Designing a minibinder against a Mycobacteriales glycosyl transferase

The target is a glycosyl transferase from Mycobacteriales, with this sequence: MLLIGIPAYGQHDYTHAVVSDLRRERADFVIVDNRGDYPRLEDEEVITPGRNLGWAGGSNFIFRHAFANGYTHAMTLNNDTRLSPGFVAGMLDPRIPSDAGIVVPVYDDVNGHLRILSDYRGPAGNYEPKPVLRKLPFTDGCALMMTKQAWLAIGDFDERAFGRFAWGADVDLCLRARTAGFGVYATEMAYINHFGRKSATGLSRLYGARAQFRYRYGLLRYWGKEWRLLTTRTSTMPLAPPTRDAVTGSEGGPTHA

The starting design is a minibinder of 63 residues: SLLERVVELARHLLSPENATEGDKSFGGVPVDVHDEELLRTLAKEFIEESPDDIEEVIAKEFS

Structure prediction before any mutation:
């Protein structure tokens, strides 16, 4: 049983479009309205935190909310997406291994992670599911599902070391999942269009450098000098994740330890 | 100085040997690690936002 949460900060036309897909799919979903101004179309559940939690904070709220309310799976889903037919059934395909901690759909984002890029690049509504699973060293957080057992074992996104945009927090989460013995997978049974990077034109040298530095710094901080090697292999991980001193373990939800 | 050390950390982390397969999703273009003005701007921003342990991280990497 899956809950899909959408962190939103404006861009309500995108959110409305993906809500129409979620209703077609009869998905259980919530909007986490970080800006407080989401114009409800019908009866969608909207949670207003009272402040901007950011992407990582909003996603962590979604995971905590889902698992406190009896769901076995929780997904954070960017609002600038469209969903393939049979999306929920694809994400929950019973052939996905029982060791799964993190599962994502494939997508069309040529500016994203190539390991989850679909050969089909058209509208999500025309996607034909394929019975293929990809095992990954890490993945993109734009449409990321956690299993409850992984969340209980490893917690959720780090909200501190990767800057306000949380670049690399998804990589860090995947490394923690793998260290705890969970698999990270992409399923070709589900596909999304992801528009954010397609509309991000004219990226400055400073923007790119900032992103690359922040995520590598965060990984260096937590995973040490070998951080790059850990992101390229799937067979060897530390026996325990690094301690997260800056988060005292007194924060809400599972600790990042 | 702290600024000089963060510039050297940025130069190191942004060098080509630290490229990952996900770099395309972060703007993707290799950073010119000899662009001193860029590195200094980046380091100043980072220090203003700095995590509690920036000096410890620098020491880990360069020790």
């Amino acid at each position: 049983m899956l809950l899909i949460g959408i962190p939103a900060y404006g861009q309500h036309d995108y959110t409305h479009a993906v809500v129409s897909d979620l209703r077609r799919e009869r998905a259980d979903f919530v909007i986490v309205d970080n800006r407080g101004d989401y114009p409800r179309l019908e009866d969608e559940e909207v949670i207003t935190p009272g402040r901007n939690l950011g992407w990582a904070g909003g996603s962590n709220f979604i995971f905590r909310h889902a698992f406190a309310n009896g769901y076995t799976h929780a997904m954070t889903l960017n609002n600038d997406t469209r969903l393939s037919p049979g999306f929920v059934a694809g994400m929950l395909d019973p052939r996905i291994p029982s060791d799964a901690g993190i599962v994502v759909p494939v997508y069309d984002d040529v500016n994203g992670h190539l390991r989850i890029l679909s050969d089909y690049r058209g509208p999500a509504g025309n996607y034909e599911p394929k019975p293929v699973l990809r095992k990954l060293p890490f993945t993109d957080g734009c449409a990321l599902m956690m299993t409850k057992q992984a969340w209980l074992a490893i917690g959720d996104f780090d909200e501190r070391a990767f800057g306000r945009f949380a670049w690399g927090a998804d990589v860090d989460l995947c490394l923690r999942a793998r260290t705890a013995g969970f698999g990270v997978y992409a399923t070709e049974m589900a596909y999304i269009n992801h528009f954010g990077r397609k509309s991000a034109t004219g990226l400055s040298r400073l923007y790119g450098a900032r992103a690359q530095f922040r995520y590598r710094y965060g990984l260096l901080r937590y995973w040490g000098k070998e951080w790059r090697l850990l992101t390229t292999r799937t067979s060897t991980m530390p026996l325990a994740p690094p301690t997260r001193d800056a988060v005292t373990g007194s924060e809400g939800g599972p600790t990042h330890a | 100085s702290l600024l000089e050390r963060v510039v050297e950390l940025a130069r190191h982390l942004l060098s080509p040997e630290n490229a990952t397969e996900g770099d395309k999703s972060f703007g993707g273009v290799p950073v010119d690690v000899h662009d001193e003005e860029l590195l200094r701007t980046l380091a100043k921003e980072f220090i203003e936002e700095s995590p509690d342990d920036i000096e410890e991280v620098i020491a880990k990497e360069f020790s």

The site centres on a helical stretch of the target from R205 to R221, where L206, A209, F213, Y215, Y217 and L220 lie among several arginines. Binder helices 1, 3 and 4 cover much of this stretch, while helix 2 reaches toward the target loops around N111 and W167. All the structures here are computed, and each outcome is an assessment of the modelled interface rather than a measurement. Every edit is to the binder, and each mutant is made from, and compared with, the best design so far.

What happens with F26E, in helix 2? Predicted binding is about the same. The phenylalanine rests against target W167, A211 and Y215, whereas glutamate touches Q212 and Y215 and forms a salt bridge with R216. Binder D23 loses its own bridge to that arginine, while helix 2 gains backbone hydrogen bonds to the target, so gains and losses may cancel.

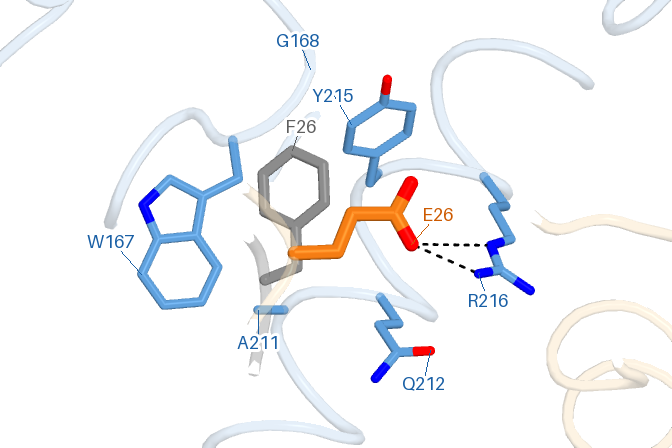
F26E is shown with target W167, Y215 and R216, with the old side chain gray, the new one orange and the target's residues blue. The close-ups each come from a single predicted structure, whose polar contacts are dashed; the text goes by what most predictions agree on, which may be fewer bonds.

How does N18Q fare, in the loop after helix 1? It is predicted to be neutral. The longer amide trades a contact with target W227 for one with R228, and binder S25 gains a backbone hydrogen bond to target G112, with no net benefit.

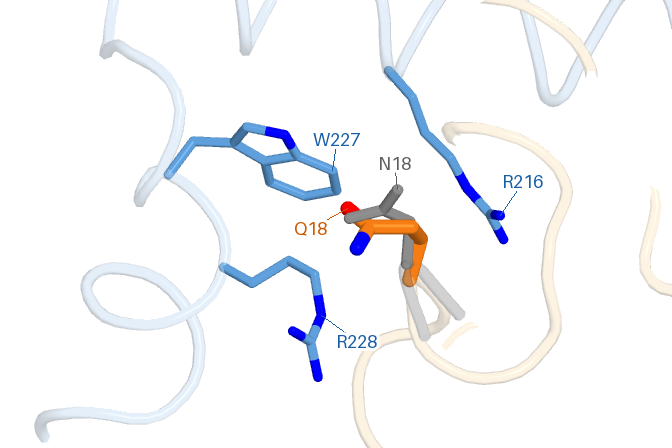
N18Q is shown with target R216, W227 and R228.

What about D52E, in helix 4? Predicted binding is essentially unchanged. Neither acid makes a lasting contact with the target, so the extra length presumably has nothing to act on.

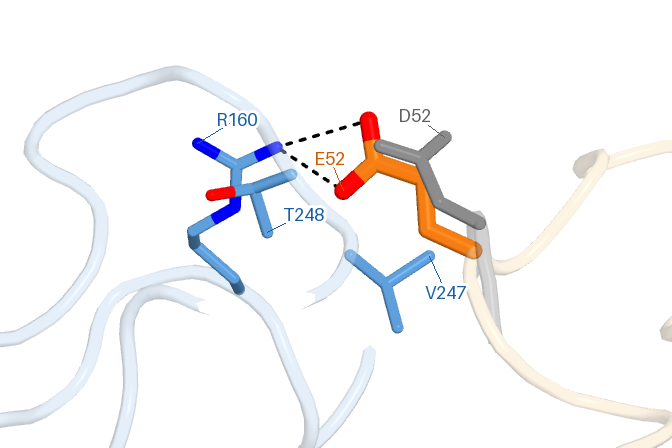
D52E is shown with target R160, V247 and T248.

What does L9M do in helix 1? The mutant is an equally good predicted binder. Methionine lies against target F213 and Y217 as leucine does, suggesting that either hydrophobic chain suits these rings. Elsewhere, binder F62 takes over a contact with target L220 from binder V57.

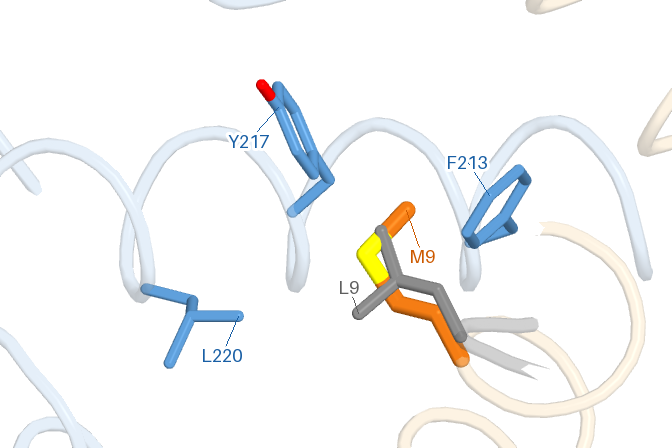
L9M is shown with target F213, Y217 and L220.

How does K60I fare, in helix 4? Predicted binding is stronger, and this becomes the best design so far. Lysine's hydrogen bond to the backbone of target R221 gives way to a nonpolar contact with target L220, and binder E61 gains a salt bridge to target R228. Covering the leucine may be worth more than a hydrogen bond that must compete with water.

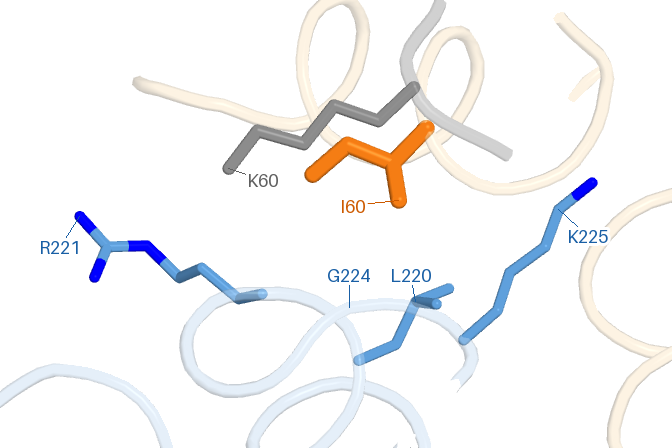
K60I is shown with target L220, R221, G224 and K225.

What comes of L38E/E45M, both in helix 3? The pair is predicted to destabilize the complex. Binder L38 sits against target R205, L206 and A209; glutamate replaces all this with a salt bridge to R205, while binder D35 loses its bridge there. Methionine at 45 touches target L206 and R210 but cannot pair with the arginine's charge, a role that passes to binder E49. Lost hydrophobic cover or rearranged charges could be responsible, and neither edit is tested alone.

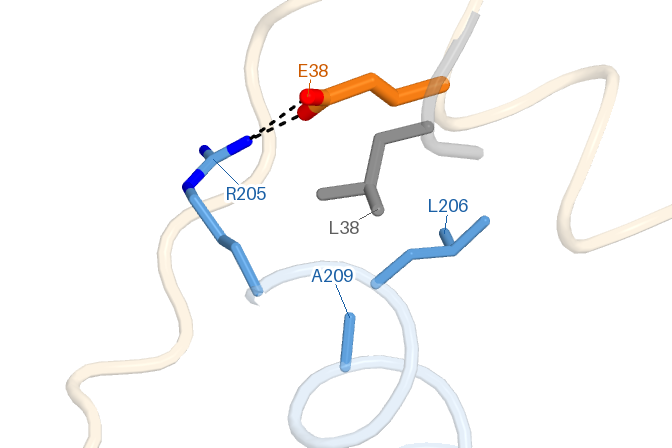
L38E is shown with target R205, L206 and A209.

What is the effect of D53S, in helix 4? Predicted binding hardly moves. Aspartate makes a hydrogen bond to target Y217 and a salt bridge with R221, while serine only hydrogen bonds to R221. Binder E61 also loses its bridge to target R228, so these charge pairs appear dispensable.

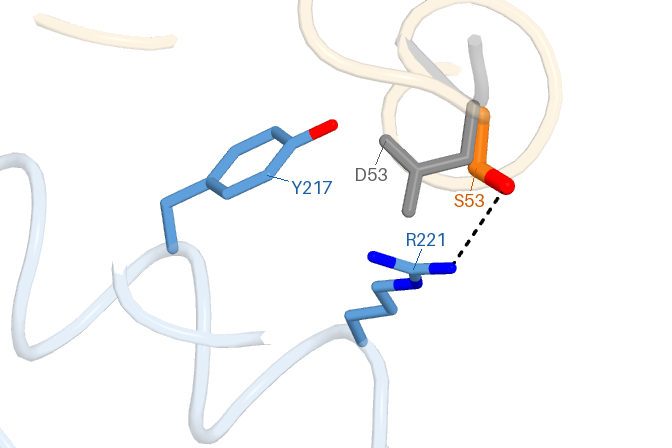
D53S is shown with target Y217 and R221.

And E21S, in helix 2? This edit is predicted to be neutral. In the best design so far the glutamate only grazes target R115, and serine merely brushes R115 and T231, so there seems little to lose.

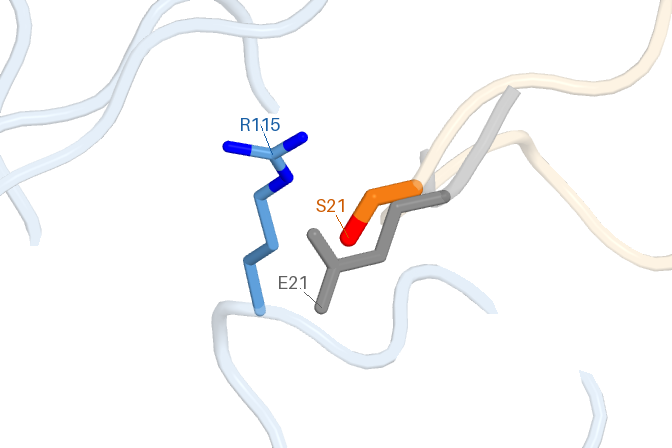
E21S is shown with target R115.

What does D35E do, in the loop before helix 3? Predicted binding is far weaker. Both acids form a salt bridge with target R205, but binder L38 loses its contact with target A209. The longer side chain may nudge the start of helix 3 out of place, though the contacts do not fully explain so large a drop.

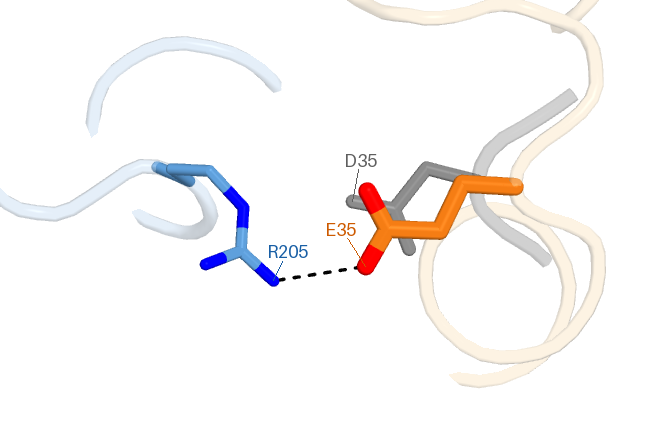
D35E is shown with target R205.

How about E49D, in helix 3? The mutant is a comparable predicted binder. The shorter acid keeps the salt bridge to target R214 and also lies against that side chain. Unlike binder position 35, this one accepts either length.

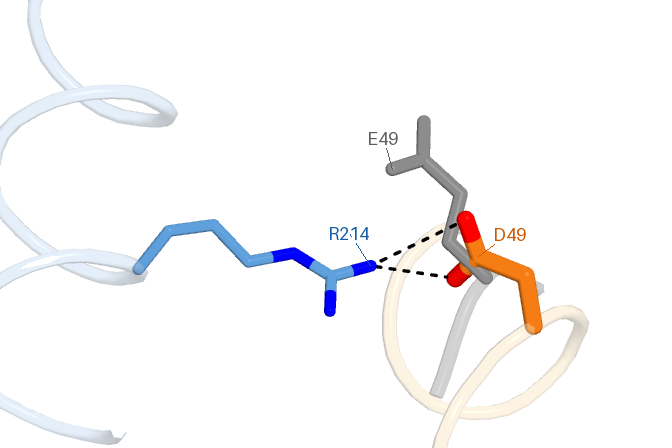
E49D is shown with target R214.

What follows from T41V, in helix 3? The predicted stability of the complex stays about level. Valine has much the same shape as threonine and meets target L206 just as it does, which suggests that the hydroxyl is not needed.

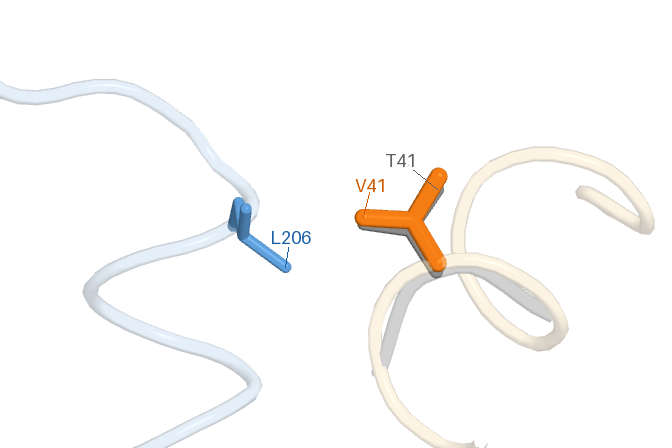
T41V is shown with target L206.

What happens with F46Y, in helix 3? It is predicted to be deleterious. Both rings lie against target F213, R214 and Y217, so the contacts offer no explanation. One possibility is that the added hydroxyl is costly to fit into a snug, largely nonpolar space.

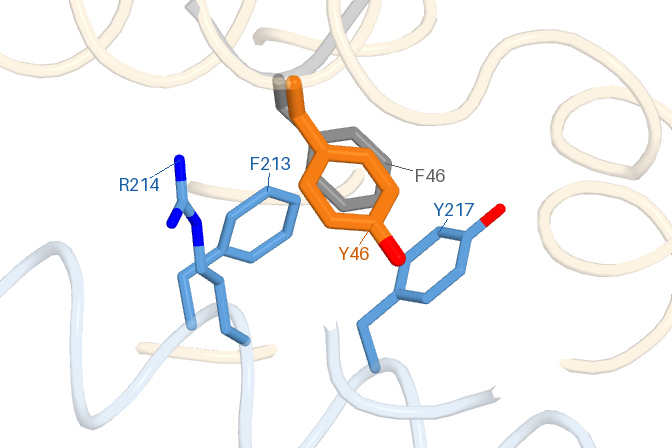
F46Y is shown with target F213, R214 and Y217.

How does E21D fare, in helix 2? Predicted binding is much the same. Aspartate turns a glancing contact with target R115 into a salt bridge and also touches T232. With glutamate, serine and aspartate all performing alike, this binder position appears to contribute little.

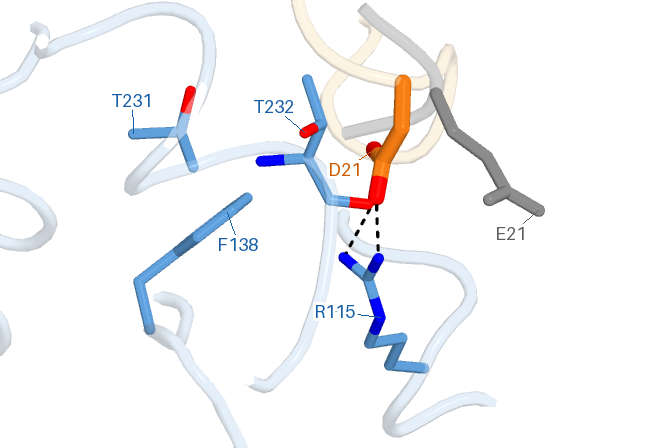
E21D is shown with target R115, F138, T231 and T232.

What about T41A, in helix 3? The edit is predicted to make little difference. Alanine scarcely reaches target L206, which threonine leans on, while binder E45 gains contact with target R210. Together with the valine result, this suggests that little depends on position 41 covering the leucine.

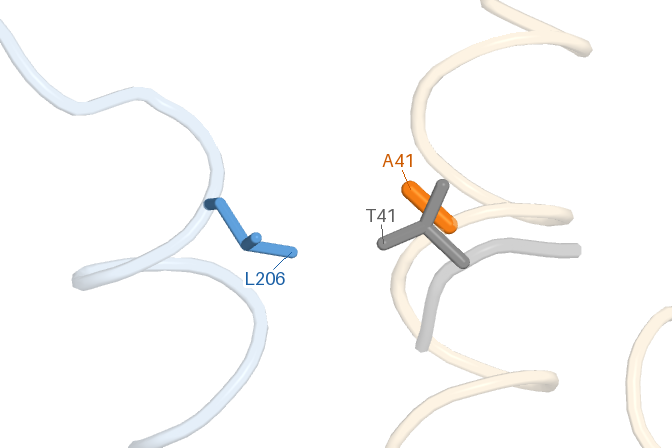
T41A is shown with target L206.

What does S25Y do in helix 2? The mutant is neither a better nor a poorer predicted binder. Serine only skims target N111, whereas tyrosine reaches W167 and G168 and hydrogen bonds to D170. The contacts do not reveal why these additions bring no gain.

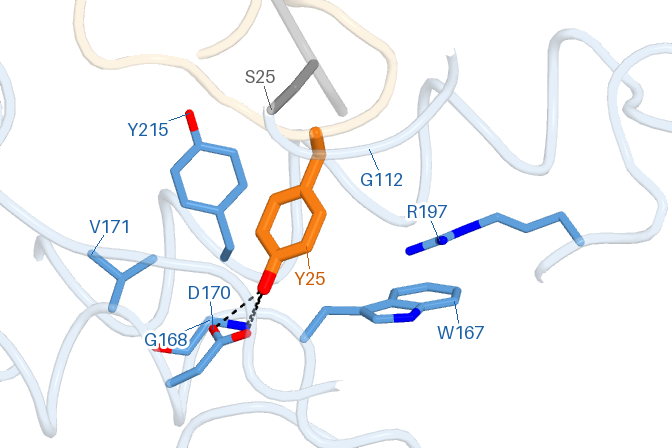
S25Y is shown with target W167, G168 and D170.

What does G22M do in helix 2? It is predicted to stabilize the complex, and it joins K60I in the best design so far. Glycine, lacking a side chain, hardly meets target H113, but methionine settles among H113, F138, V171 and Y215. Filling this largely aromatic and nonpolar pocket is the likely benefit, although polar contacts also shift elsewhere, notably around target R228.

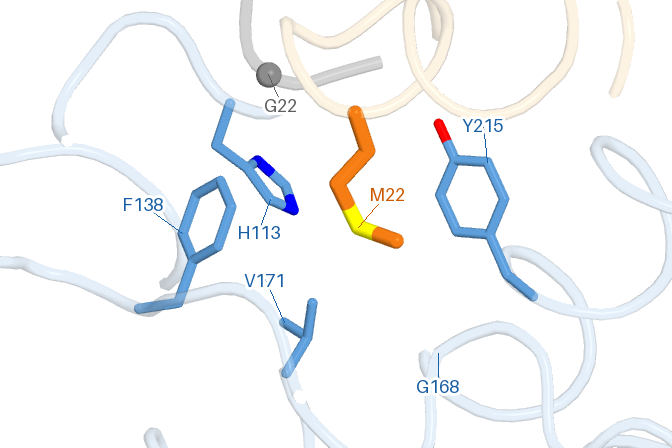
G22M is shown with target H113, F138, V171 and Y215, with the old binder laid onto the new pose.

What is the effect of R40E, in helix 3? Predicted binding stays about where it is. Neither residue holds a steady contact with the target, so adding negative charge without a partner seems not to help, even against an arginine-rich site.

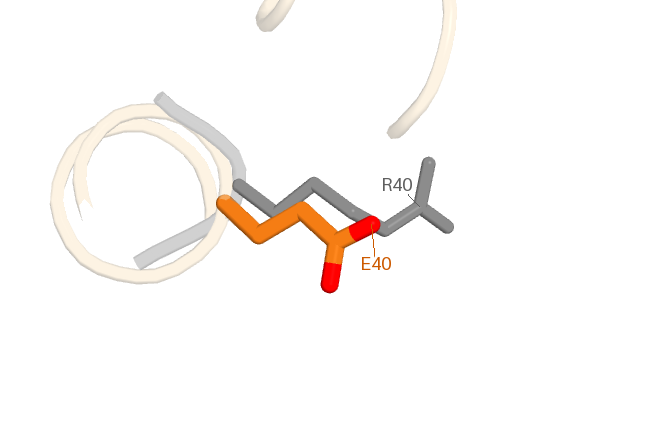
R40E is shown with no target residue close enough to be drawn.

What comes of M22Y/F46L, in helices 2 and 3? The mutant is a better predicted binder, and both edits are kept. Tyrosine retains methionine's contacts with target F138, V171 and Y215, gives up H113, and adds hydrogen bonds to D170 and the backbone of G168. Leucine meets target F213, R214 and Y217 as phenylalanine does, while binder L9 loses touch with target F213 and binder T41 with target L206. A ring that fills the pocket and satisfies its polar groups is a plausible cause, but neither edit is isolated, so the credit belongs to the pair.

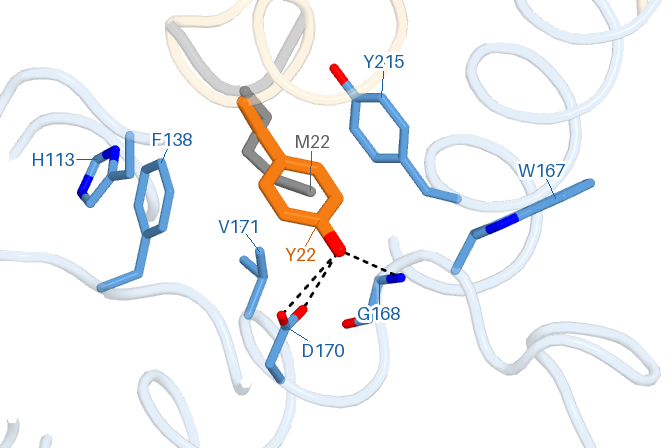
M22Y is shown with target F138, G168, D170, V171 and Y215.

The best design overall carries G22Y/F46L/K60I. Its predicted binding is far stronger than that of the starting design, and its interface is modelled with confidence.

Its sequence is: SLLERVVELARHLLSPENATEYDKSFGGVPVDVHDEELLRTLAKELIEESPDDIEEVIAIEFS

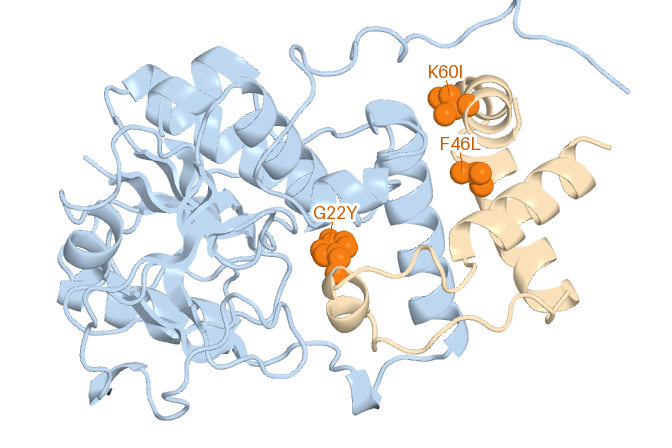
The whole final complex is shown with the target pale blue, the binder pale orange and the side chains that differ from the start as orange spheres.

So what does this target want from a binder? The predictions favor a hydrophobic face laid over target A209, F213, Y217 and L220. Binder L9, A10, L13, L14, L38, L42, L46 and V57 supply it, although several of these are never varied, and isoleucine at 60 usefully extends it. Position 46 suits a nonpolar side chain, either phenylalanine or, alongside Y22, leucine. The predictions also favor a large side chain at binder position 22, in the pocket formed by target F138, V171 and Y215. Methionine helps by itself, and the best design has a tyrosine that also hydrogen bonds to target G168 and D170.

Around this core, the favored design sets acids against the target's arginines: binder D23, D35, E45 and E49 pair with target R216, R205, R210 and R214, respectively. Position 35 does far better with aspartate than glutamate, while 49 takes either. Binder positions 9, 18, 21, 25, 26, 40, 41, 52 and 53 tolerate the edits tried without gaining from them, so a new contact alone is no promise of stronger predicted binding. What the predictions advise against is lengthening the acid at 35, adding a hydroxyl to the ring at 46, and combining a charge at 38 with a nonpolar replacement for the acid at 45.